User: The target is a peptidase M14 domain-containing protein from Rhabditida: MFVQALREQGINEVKVIKKDIGNEIRRERKEMQRSKTRSRRALHNAMNFDDKNYHSYQDMVDFMVKLAEQKPDLVQLLNITNSFEGRRIYGVRIRKQAPIKPSILVDAGVHAREWIAPAVALHMIKKLVTSYGHDPKITRMINKFDWYIIPQVNPDGYEYSRTKDRLWRKTRSLNSTVNKWCTGTDANRNWGYRWGEVGANRSPCSNIYAGSRPYSEPEVAGLKDFITWNIPNLQIYVSLHSYGQLFLSPWGYTMQKPSNYWDQRNAARAAVIAMKNATGVNYNFGSISEIMYPASGTSIDYMQHRGVPYIYGVELRPLDSINGYAFSLPPRYIEPTGDEMLAGLLAIAEYAVVQKRL
The starting minibinder is: MEEIDDEGVKWQLFEAKKDGLVFNIVLYSNGKLVILKAYRSDSSSSSSLSIEDKVKAFKKQQKQIFKANKKYRKELKKKK

This is the structural model for those sequences.
Amino acid sequence: MFVQALREQGINEVKVIKKDIGNEIRRERKEMQRSKTRSRRALHNAMNFDDKNYHSYQDMVDFMVKLAEQKPDLVQLLNITNSFEGRRIYGVRIRKQAPIKPSILVDAGVHAREWIAPAVALHMIKKLVTSYGHDPKITRMINKFDWYIIPQVNPDGYEYSRTKDRLWRKTRSLNSTVNKWCTGTDANRNWGYRWGEVGANRSPCSNIYAGSRPYSEPEVAGLKDFITWNIPNLQIYVSLHSYGQLFLSPWGYTMQKPSNYWDQRNAARAAVIAMKNATGVNYNFGSISEIMYPASGTSIDYMQHRGVPYIYGVELRPLDSINGYAFSLPPRYIEPTGDEMLAGLLAIAEYAVVQKRL
Amino acid sequence: MEEIDDEGVKWQLFEAKKDGLVFNIVLYSNGKLVILKAYRSDSSSSSSLSIEDKVKAFKKQQKQIFKANKKYRKELKKKK
């Protein structure tokens, strides 16, 4: 019936990839329940956290809290802001004391359904901490940079995607003065630089709804303020998303190239090469406007406007939906996706040290 | 409209292609439609399509998909 309706509209090449992805969702829930049991046991030692599985937001928080308690000389817990539903948004700073240092910021979980992104961020935290003092490259880069990692900036949307609607994208905010029917704002259309100009929607029911005003979302406003007051000398910003295997640099709001376009492109090339060397997986790179559709109100364009030199929105695995996974990437892919992403980020950091004489 | 996910809900994943433009779509058994991603399968560097033409084709095919979904939802209501 739906296939016939598509053909009547002139769309004749229709393929059913999966007849019921509900089986994938049920499998994810079963795996998360088993992971919850293991996470309770791991609460005694953060090093036992199962970073090769998907977790509830509370399990992510428990890991970060325990890690900072166990490794206080390397890891500090960050209190970023509160979500619309009142969840505290946490991150970690991974640093060794040193005179003035540049900073790296990684955030994830902006879009609720993109579960691989927070999973990779958690894997990266664990890998950095366990490898410090043992892996020369990781040790050098932690000594060179303060690392700020915020695994889940949209916990309300994430929890809703775990329990109610697996394909939920937005926040869970509701502004009854704007509408009484549709919940949520696209947190990556809510940033103030060029807010609402292109590739965003003013309808509250849209999956790309820009919000009632710039920074209407406490998650976005609070993250912006935290960065402004708490992250000095920010050199590298990465926002983790899925899917498509892409490194996307500014601008999103215009087809024009930023003044540092080629420098950003060269750093992205180094990242993609390092990722291929690590796991054999190909990522493409370029600006958002070159590769995708123009979009305004993104964190990427905000960071460019603010003067951060190396800025990427990364679309993680899979490349496409051909295996039927899309946003429901099986847990076995977390570790290799995390390993390649860390390899790429270390390559950008190495490039920046040389190029900026850090 | 919020969807409650339970064991009784079927979520079909489709690939819908026209003129090299591919949409990945989830259709819920209650008629809700979610677009996951769109991309060009003919993205050779020698493509003669301008960026404006690619955007126009995207908007047109998206509109066609939503029109098909509207018809499908009407048919679901008749079967209730």
């Amino acid at each position: 019936m739906f296939v016939q309706a598509l053909r009547e509209q002139g769309i004749n090449e229709v393929k059913v990839i999966k007849k019921d992805i509900g089986n994938e969702i049920r499998r994810e829930r079963k795996e998360m329940q088993r992971s919850k049991t293991r996470s309770r046991r791991a609460l005694h030692n953060a090093m036992n956290f199962d970073d090769k599985n998907y977790h509830s937001y509370q399990d992510m928080v428990d890991f970060m809290v325990k890690l900072a308690e166990q490794k206080p000389d390397l890891v500090q817990l960050l209190n970023i802001t509160n979500s619309f539903e009142g969840r505290r948004i946490y991150g970690v700073r991974i640093r060794k004391q040193a005179p003035i240092k540049p900073s790296i910021l990684v955030d994830a979980g902006v879009h609720a359904r993109e579960w691989i992104a927070p999973a990779v961020a958690l894997h990266m935290i664990k890998k950095l901490v366990t490898s410090y003092g043992h892996d020369p490259k990781i040790t050098r880069m932690i000594n060179k940079f303060d690392w700020y990692i915020i695994p889940q900036v949209n916990p309300d949307g994430y929890e809703y995607s775990r329990t109610k609607d697996r394909l939920w994208r937005k926040t869970r905010s509701l502004n009854s003065t704007v509408n009484k029917w549709c919940t949520g704002t696209d947190a990556n259309r809510n940033w103030g630089y060029r807010w609402g100009e292109v590739g965003a929607n003013r309808s509250p029911c849209s999956n790309i709804y820009a919000g009632s005003r710039p920074y209407s979302e406490p998650e976005v406003a609070g993250l912006k303020d935290f960065i402004t007051w708490n992250i000095p000398n920010l050199q590298i910003y990465v926002s983790l998303h899925s899917y498509g295997q892409l490194f996307l640099s500014p601008w999103g709001y215009t087809m024009q190239k930023p003044s540092n376009y080629w420098d950003q492109r060269n750093a992205a090339r180094a990242a993609v090469i390092a990722m291929k060397n690590a796991t054999g997986v190909n990522y493409n790179f370029g600006s958002i406007s070159e590769i995708m559709y123009p979009a305004s109100g993104t964190s990427i364009d905000y960071m460019q406007h603010r003067g951060v030199p190396y800025i990427y929105g990364v679309e993680l695995r899979p490349l496409d939906s051909i295996n039927g996974y899309a946003f429901s990437l099986p847990p076995r892919y977390i570790e290799p996706t995390g390993d390649e992403m860390l390899a790429g980020l270390l390559a950008i950091a190495e490039y920046a040290v040389v190029q900026k004489r850090l | 409209m919020e969807e409650i996910d339970d064991e009784g809900v079927k979520w079909q994943l489709f690939e819908a292609k026209k003129d090299g433009l591919v949409f990945n779509i989830v259709l819920y058994s209650n008629g809700k439609l979610v677009i996951l991603k769109a991309y060009r399968s003919d993205s050779s560097s020698s493509s003669s399509l301008s960026i404006e033409d690619k955007v126009k084709a995207f908007k047109k095919q998206q509109k066609q998909i939503f029109k098909a979904n509207k018809k499908y939802r009407k048919e679901l209501k008749k079967k209730k």

Advisor: All structures and binding effects here are model predictions, not experimental findings.

User: Does changing alanine 16 to glutamate, lysine 59 to glutamate and alanine 68 to lysine improve binding? Ala16 grazes the target's Leu6, Ile11 and Glu13, Ala68 meets its Ala5 and Leu6, and Lys59 has no steady partner.

Advisor: No, a large predicted regression, with no reliable pose. Charges probably suit the greasy patch around the target's Leu6 poorly.

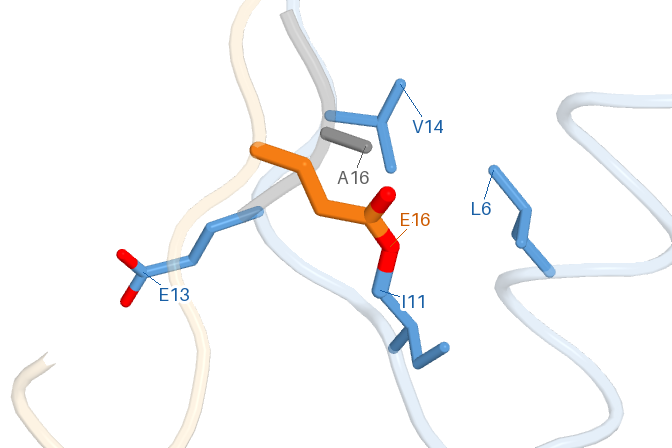
Alanine 16 to glutamate near Leu6, Ile11 and Glu13, with old side chains gray, new ones orange and target residues blue. In every panel, a dashed line is a polar contact in that particular model; only those that persist from model to model count as bonds in the text.

User: Do glutamine 12 to threonine, leucine 13 to lysine and leucine 27 to alanine help or hinder? These positions touch the target's Lys19, Ile17 and Gly324, and Phe2, respectively.

Advisor: A major predicted hindrance. Lys13 keeps its backbone pairing but loses the target's Gly324, and Ala27 offers Phe2 less surface, suggesting poorer hydrophobic packing.

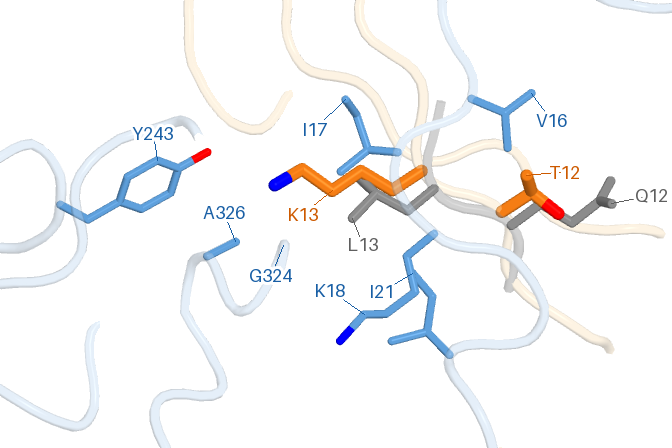
Leucine 13 to lysine and glutamine 12 to threonine near target Ile17 and Gly324.

User: Should glutamate 7 to arginine, glutamine 12 to leucine, leucine 13 to phenylalanine and glutamate 15 to arginine bind worse? Glu7 is free; the others line the target's Lys15 to Lys19.

Advisor: Yes, far worse in the prediction. Leu12 and Phe13 reach more target residues, but the pose shifts and the binder's Leu27 leaves Phe2. The added bulk may fit badly.

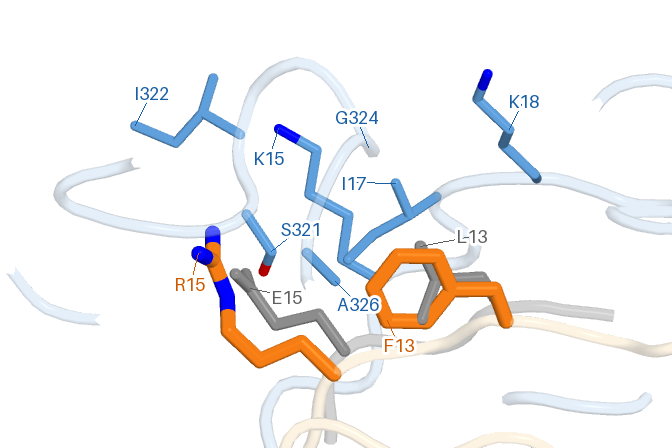
Leucine 13 to phenylalanine and glutamate 15 to arginine near target Lys15, Ile17 and Ala326.

User: How do alanine 16 to glutamate, lysine 17 to leucine and lysine 67 to arginine affect recognition? Lys17 pairs with the target's Glu13, and Lys67 touches its Gln9.

Advisor: Predicted recognition suffers greatly, and no dependable pose emerges. The binder's Glu16 is again a suspect, though never tested alone.

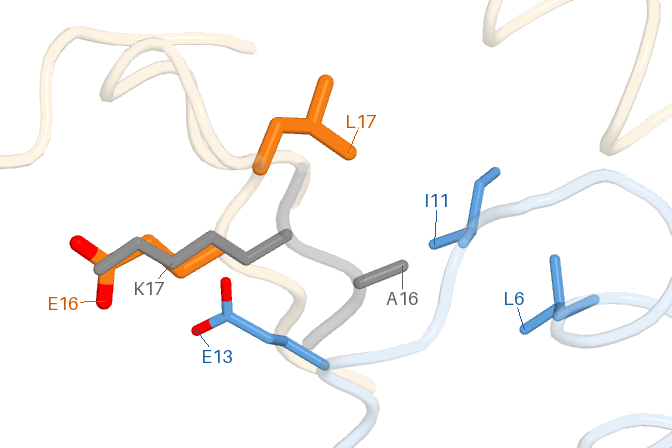
Alanine 16 to glutamate and lysine 17 to leucine, overlaid on the parent pose near target Leu6, Ile11 and Glu13.

User: Do valine 9 to histidine, phenylalanine 14 to glutamate and isoleucine 35 to tryptophan damage the interface? Phe14 rests against the target's Phe2, Val3 and Val16; Val9 and Ile35 brush its Asp20 and Arg113.

Advisor: Yes, predicted binding suffers badly, leaving the placement uncertain. Burying a charge in that hydrophobic cluster is plausibly costly.

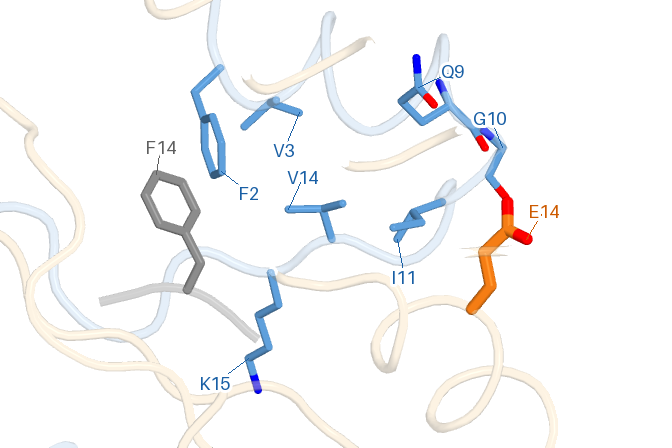
Phenylalanine 14 to glutamate, overlaid on the parent pose near target Phe2, Val3 and Val14.

User: Would glutamine 12 to arginine, glutamate 15 to tyrosine, valine 55 to alanine and lysine 59 to isoleucine loosen the hold? Only the first two have steady partners, the target's Lys19, Lys15 and Ile17.

Advisor: Yes, the modelled hold loosens greatly, with no credible pose. Adding positive charge and removing negative charge beside target lysines may be responsible.

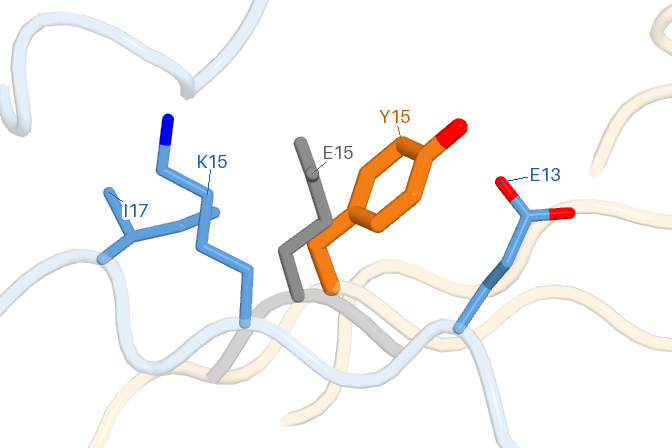
Glutamate 15 to tyrosine near target Glu13, Lys15 and Ile17.

User: Is the variant with isoleucine 4 to valine, tryptophan 11 to leucine and asparagine 24 to aspartate an improvement? Ile4 skims the target's Lys164, Trp11 contacts its Ile21, Ile25, Arg166 and Leu167, and Asn24 hydrogen-bonds to its Ser321.

Advisor: Yes, a predicted improvement, and it becomes the parent sequence. Leu11 keeps the backbone bonds and packs only against the target's Ile21. Asp24 adds a hydrogen bond to the target's Tyr243, and the binder's Asp5 gains a salt bridge to Lys164. These polar gains may matter, but no replacement is isolated.

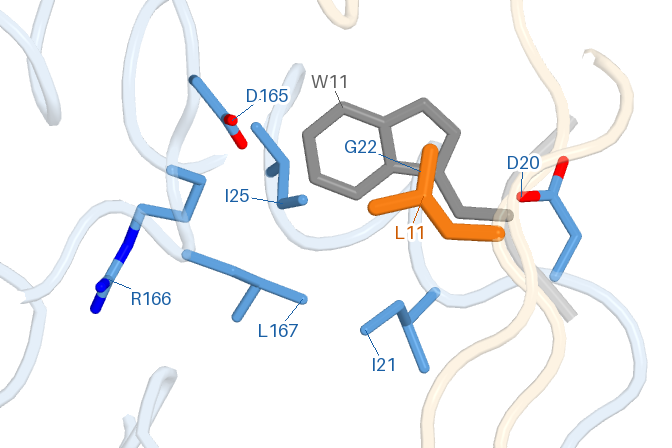
Tryptophan 11 to leucine near target Ile21, Ile25 and Leu167.

User: What is your verdict on leucine 11 to glutamine, leucine 13 to glutamate and alanine 16 to leucine? Both original leucines bond to the target's backbone and touch its Ile21; Ala16 grazes its Ile11 and Glu13.

Advisor: A large predicted hindrance. Leu16 reaches the target's Leu6, Ile11 and Val14, but Gln11 loses its backbone bonds, and Glu13 trades packing for a hydrogen bond to Ser321. The surface around the target's Ile21 seems to prefer nonpolar partners.

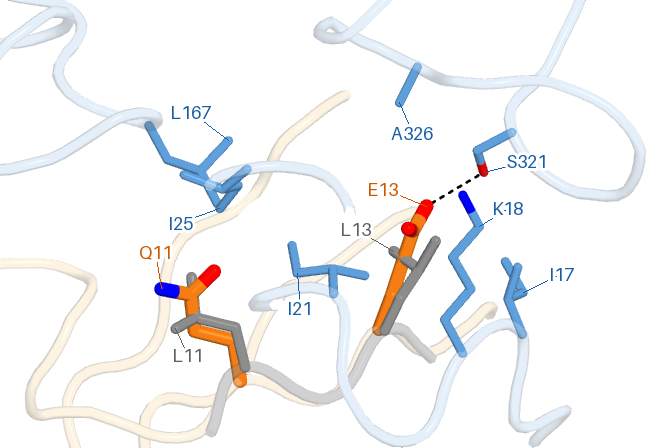
Leucine 13 to glutamate and leucine 11 to glutamine near target Ile17, Ile21 and Ser321.

User: Should glutamate 3 to tyrosine, tyrosine 28 to tryptophan and asparagine 69 to aspartate bind worse? Glu3 bonds to the target's Tyr160, Arg172 and Thr183, Tyr28 bonds to its Asp165, and Asn69 brushes its Phe2.

Advisor: Yes, much worse, as modelled. The pose moves, Tyr3 lies against the target's Ile25, and Trp28 hardly reaches Asp165. Losing those polar anchors probably hurts.

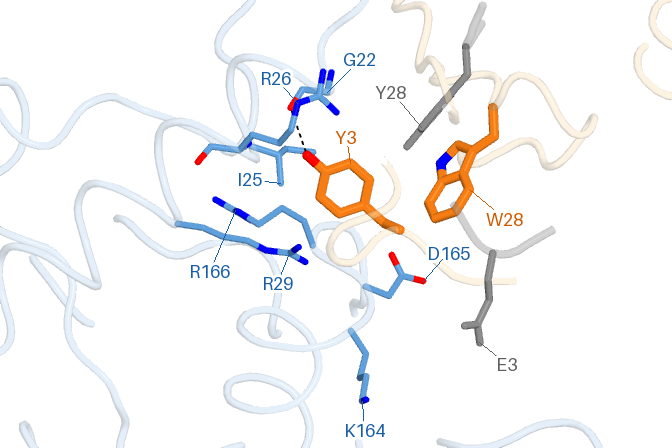
Glutamate 3 to tyrosine and tyrosine 28 to tryptophan near target Ile25 and Asp165, with the parent overlaid on the new pose.

User: How does recognition respond to phenylalanine 14 to tyrosine, tyrosine 28 to methionine and lysine 32 to arginine? Phe14 sits by the target's Phe2; the other two bond to its Asp165.

Advisor: Predicted recognition suffers sharply. Tyr14 and Arg32 keep their partners, but Met28 loses the target's Asp165 and the binder's Glu3 loses its bonds. The hydroxyl of Tyr28 may matter.

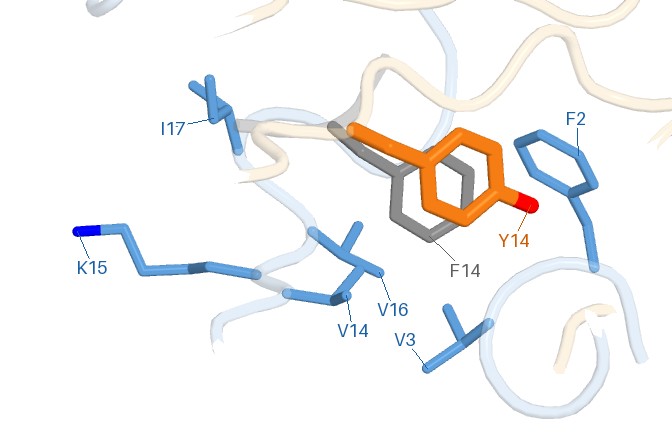
Phenylalanine 14 to tyrosine near target Phe2, Val3 and Val16.

User: Do lysine 17 to isoleucine, valine 34 to phenylalanine, leucine 36 to aspartate and serine 43 to valine damage the interface? Lys17 pairs with the target's Glu13, Leu36 packs against its Leu167 and Phe327, and the others barely make contact.

Advisor: Yes, severely, in the prediction. Phe34 reaches the target's Asn207, while Asp36 gains a salt bridge to Arg113 but loses Leu167. That bridge may not repay burying a charge.

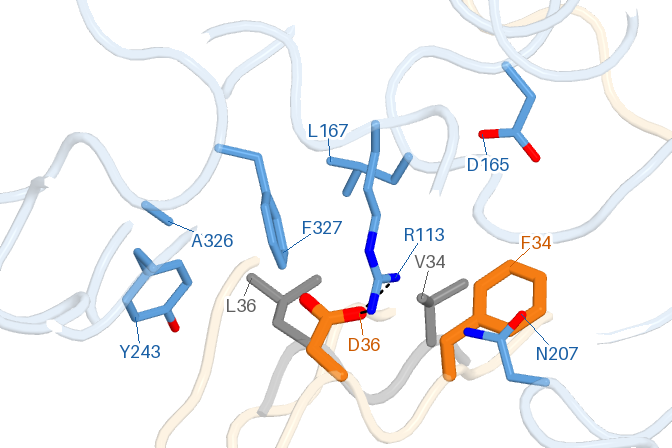
Leucine 36 to aspartate and valine 34 to phenylalanine near target Arg113, Leu167 and Phe327.

User: Would lysine 32 to glycine, isoleucine 35 to glutamate, serine 47 to histidine and isoleucine 51 to threonine loosen the hold? Lys32 bridges to the target's Asp165, Ile35 bonds to its Arg113, Ile51 touches its Thr254 and Pro294, and Ser47 is free.

Advisor: Yes, the computed hold loosens considerably. Glu35 forms a salt bridge with the target's Arg113, but Gly32 gives up Asp165 and Thr51 touches only Met255. The losses apparently outweigh the gain.

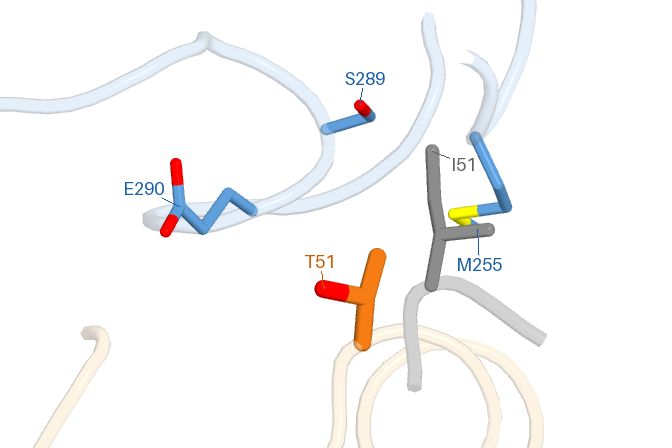
Isoleucine 51 to threonine near target Met255, Ser289 and Glu290, with the parent overlaid on the new pose.

User: Do valine 9 to leucine, alanine 16 to leucine, arginine 40 to tyrosine and serine 47 to arginine improve binding? Val9 and Ala16 touch the target lightly, and the others have no steady partner.

Advisor: Yes, a predicted improvement, making this the parent sequence. Leu16 packs against the target's Leu6 and Val14, and Arg47 bridges to its Glu290, despite its nearby Arg265. Leu9 and Tyr40 add little contact. Better hydrophobic filling and charge pairing probably help, though Leu16 did not rescue the earlier variant carrying it.

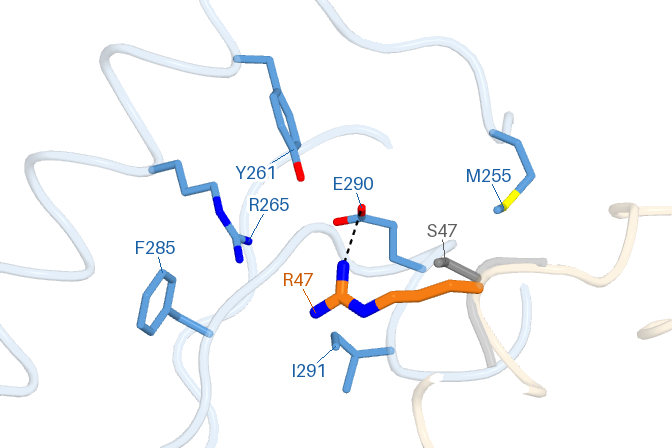
Serine 47 to arginine near target Arg265 and Glu290.

User: Do aspartate 5 to phenylalanine, lysine 10 to arginine and lysine 54 to glutamate help or hinder? Asp5 bridges to the target's Lys164, Lys10 touches its Asp20, and Lys54 bonds to its backbone at Ser289, Glu290 and Met292.

Advisor: A large predicted hindrance. Arg10 keeps its partner, but Phe5 loses the salt bridge and Glu54 disengages, probably because a carboxylate cannot donate hydrogen bonds to backbone carbonyls.

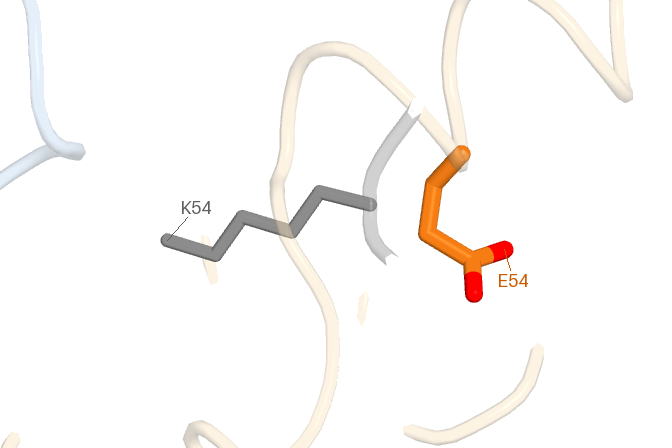
Lysine 54 to glutamate, with the parent overlaid on the new pose.

User: Should arginine 47 to methionine, lysine 54 to aspartate, phenylalanine 58 to tryptophan and lysine 71 to alanine bind worse? Arg47 and Lys54 engage the target's Glu290 region, Phe58 skims its Tyr293, and Lys71 bridges to its Glu8.

Advisor: Yes, far worse, as predicted. Met47 finds the target's Met292 and Tyr293, but the bridges to Glu290 and Glu8 vanish, and the binder's Asp54 and Trp58 lack steady contact. Positive charge seems useful at these sites.

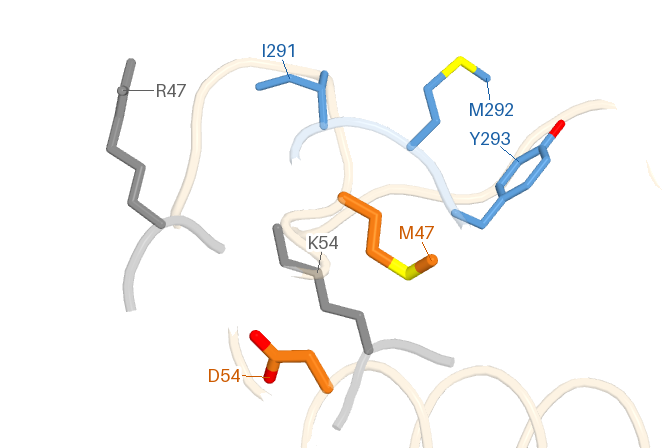
Arginine 47 to methionine and lysine 54 to aspartate near target Met292 and Tyr293, with the parent overlaid on the new pose.

User: How do glutamate 3 to aspartate, leucine 11 to valine, aspartate 24 to glutamine and isoleucine 51 to phenylalanine affect recognition? Their target partners include Arg172 and Thr183, Ile21, Tyr243 and Ser321, and Pro294, respectively.

Advisor: Predicted recognition suffers. Val11 and Gln24 keep their contacts and Phe51 adds the target's Val198 and Tyr253, but Asp3 loses Thr183 and the binder's Leu13 loses Ile21 and Gly324. The contacts do not single out a cause.

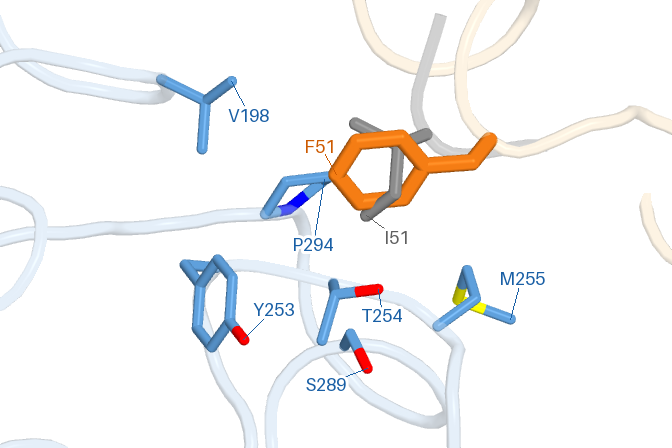
Isoleucine 51 to phenylalanine near target Val198, Tyr253 and Pro294.

User: Which design is best overall, and what does this target want?

Advisor: The best carries Val4, Leu9, Leu11, Leu16, Asp24, Tyr40 and Arg47, and is predicted to bind far better than the start: MEEVDDEGLKLQLFELKKDGLVFDIVLYSNGKLVILKAYYSDSSSSRSLSIEDKVKAFKKQQKQIFKANKKYRKELKKKK

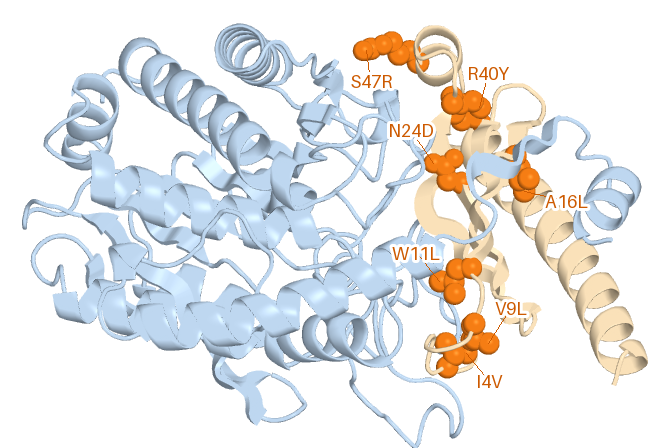
The final complex, with the target pale blue, the binder pale orange and replaced side chains as orange spheres.

Since replacements always come in groups, individual preferences remain inferences. The predictions favor a binder strand, residues 11 to 17, paired with the target's backbone between Glu13 and Ile21. They favor hydrophobic Leu11, Leu13, Phe14 and Leu16 against the target's Ile21, Ile17, Phe2 and Leu6, with Leu36 on its Leu167 and Phe327, and Ile51 on its Pro294.

Among polar contacts, they favor acidic Glu3, Asp5 and Asp24 facing the target's Arg172, Lys164 and Tyr243; Tyr28 and Lys32 at its Asp165; and basic Arg47, Lys54 and Lys71 at its Glu290, the neighboring backbone and Glu8. They disfavor charges at binder positions 13, 14, 16 and 36, acids at 54, and extra bulk that costs existing contacts.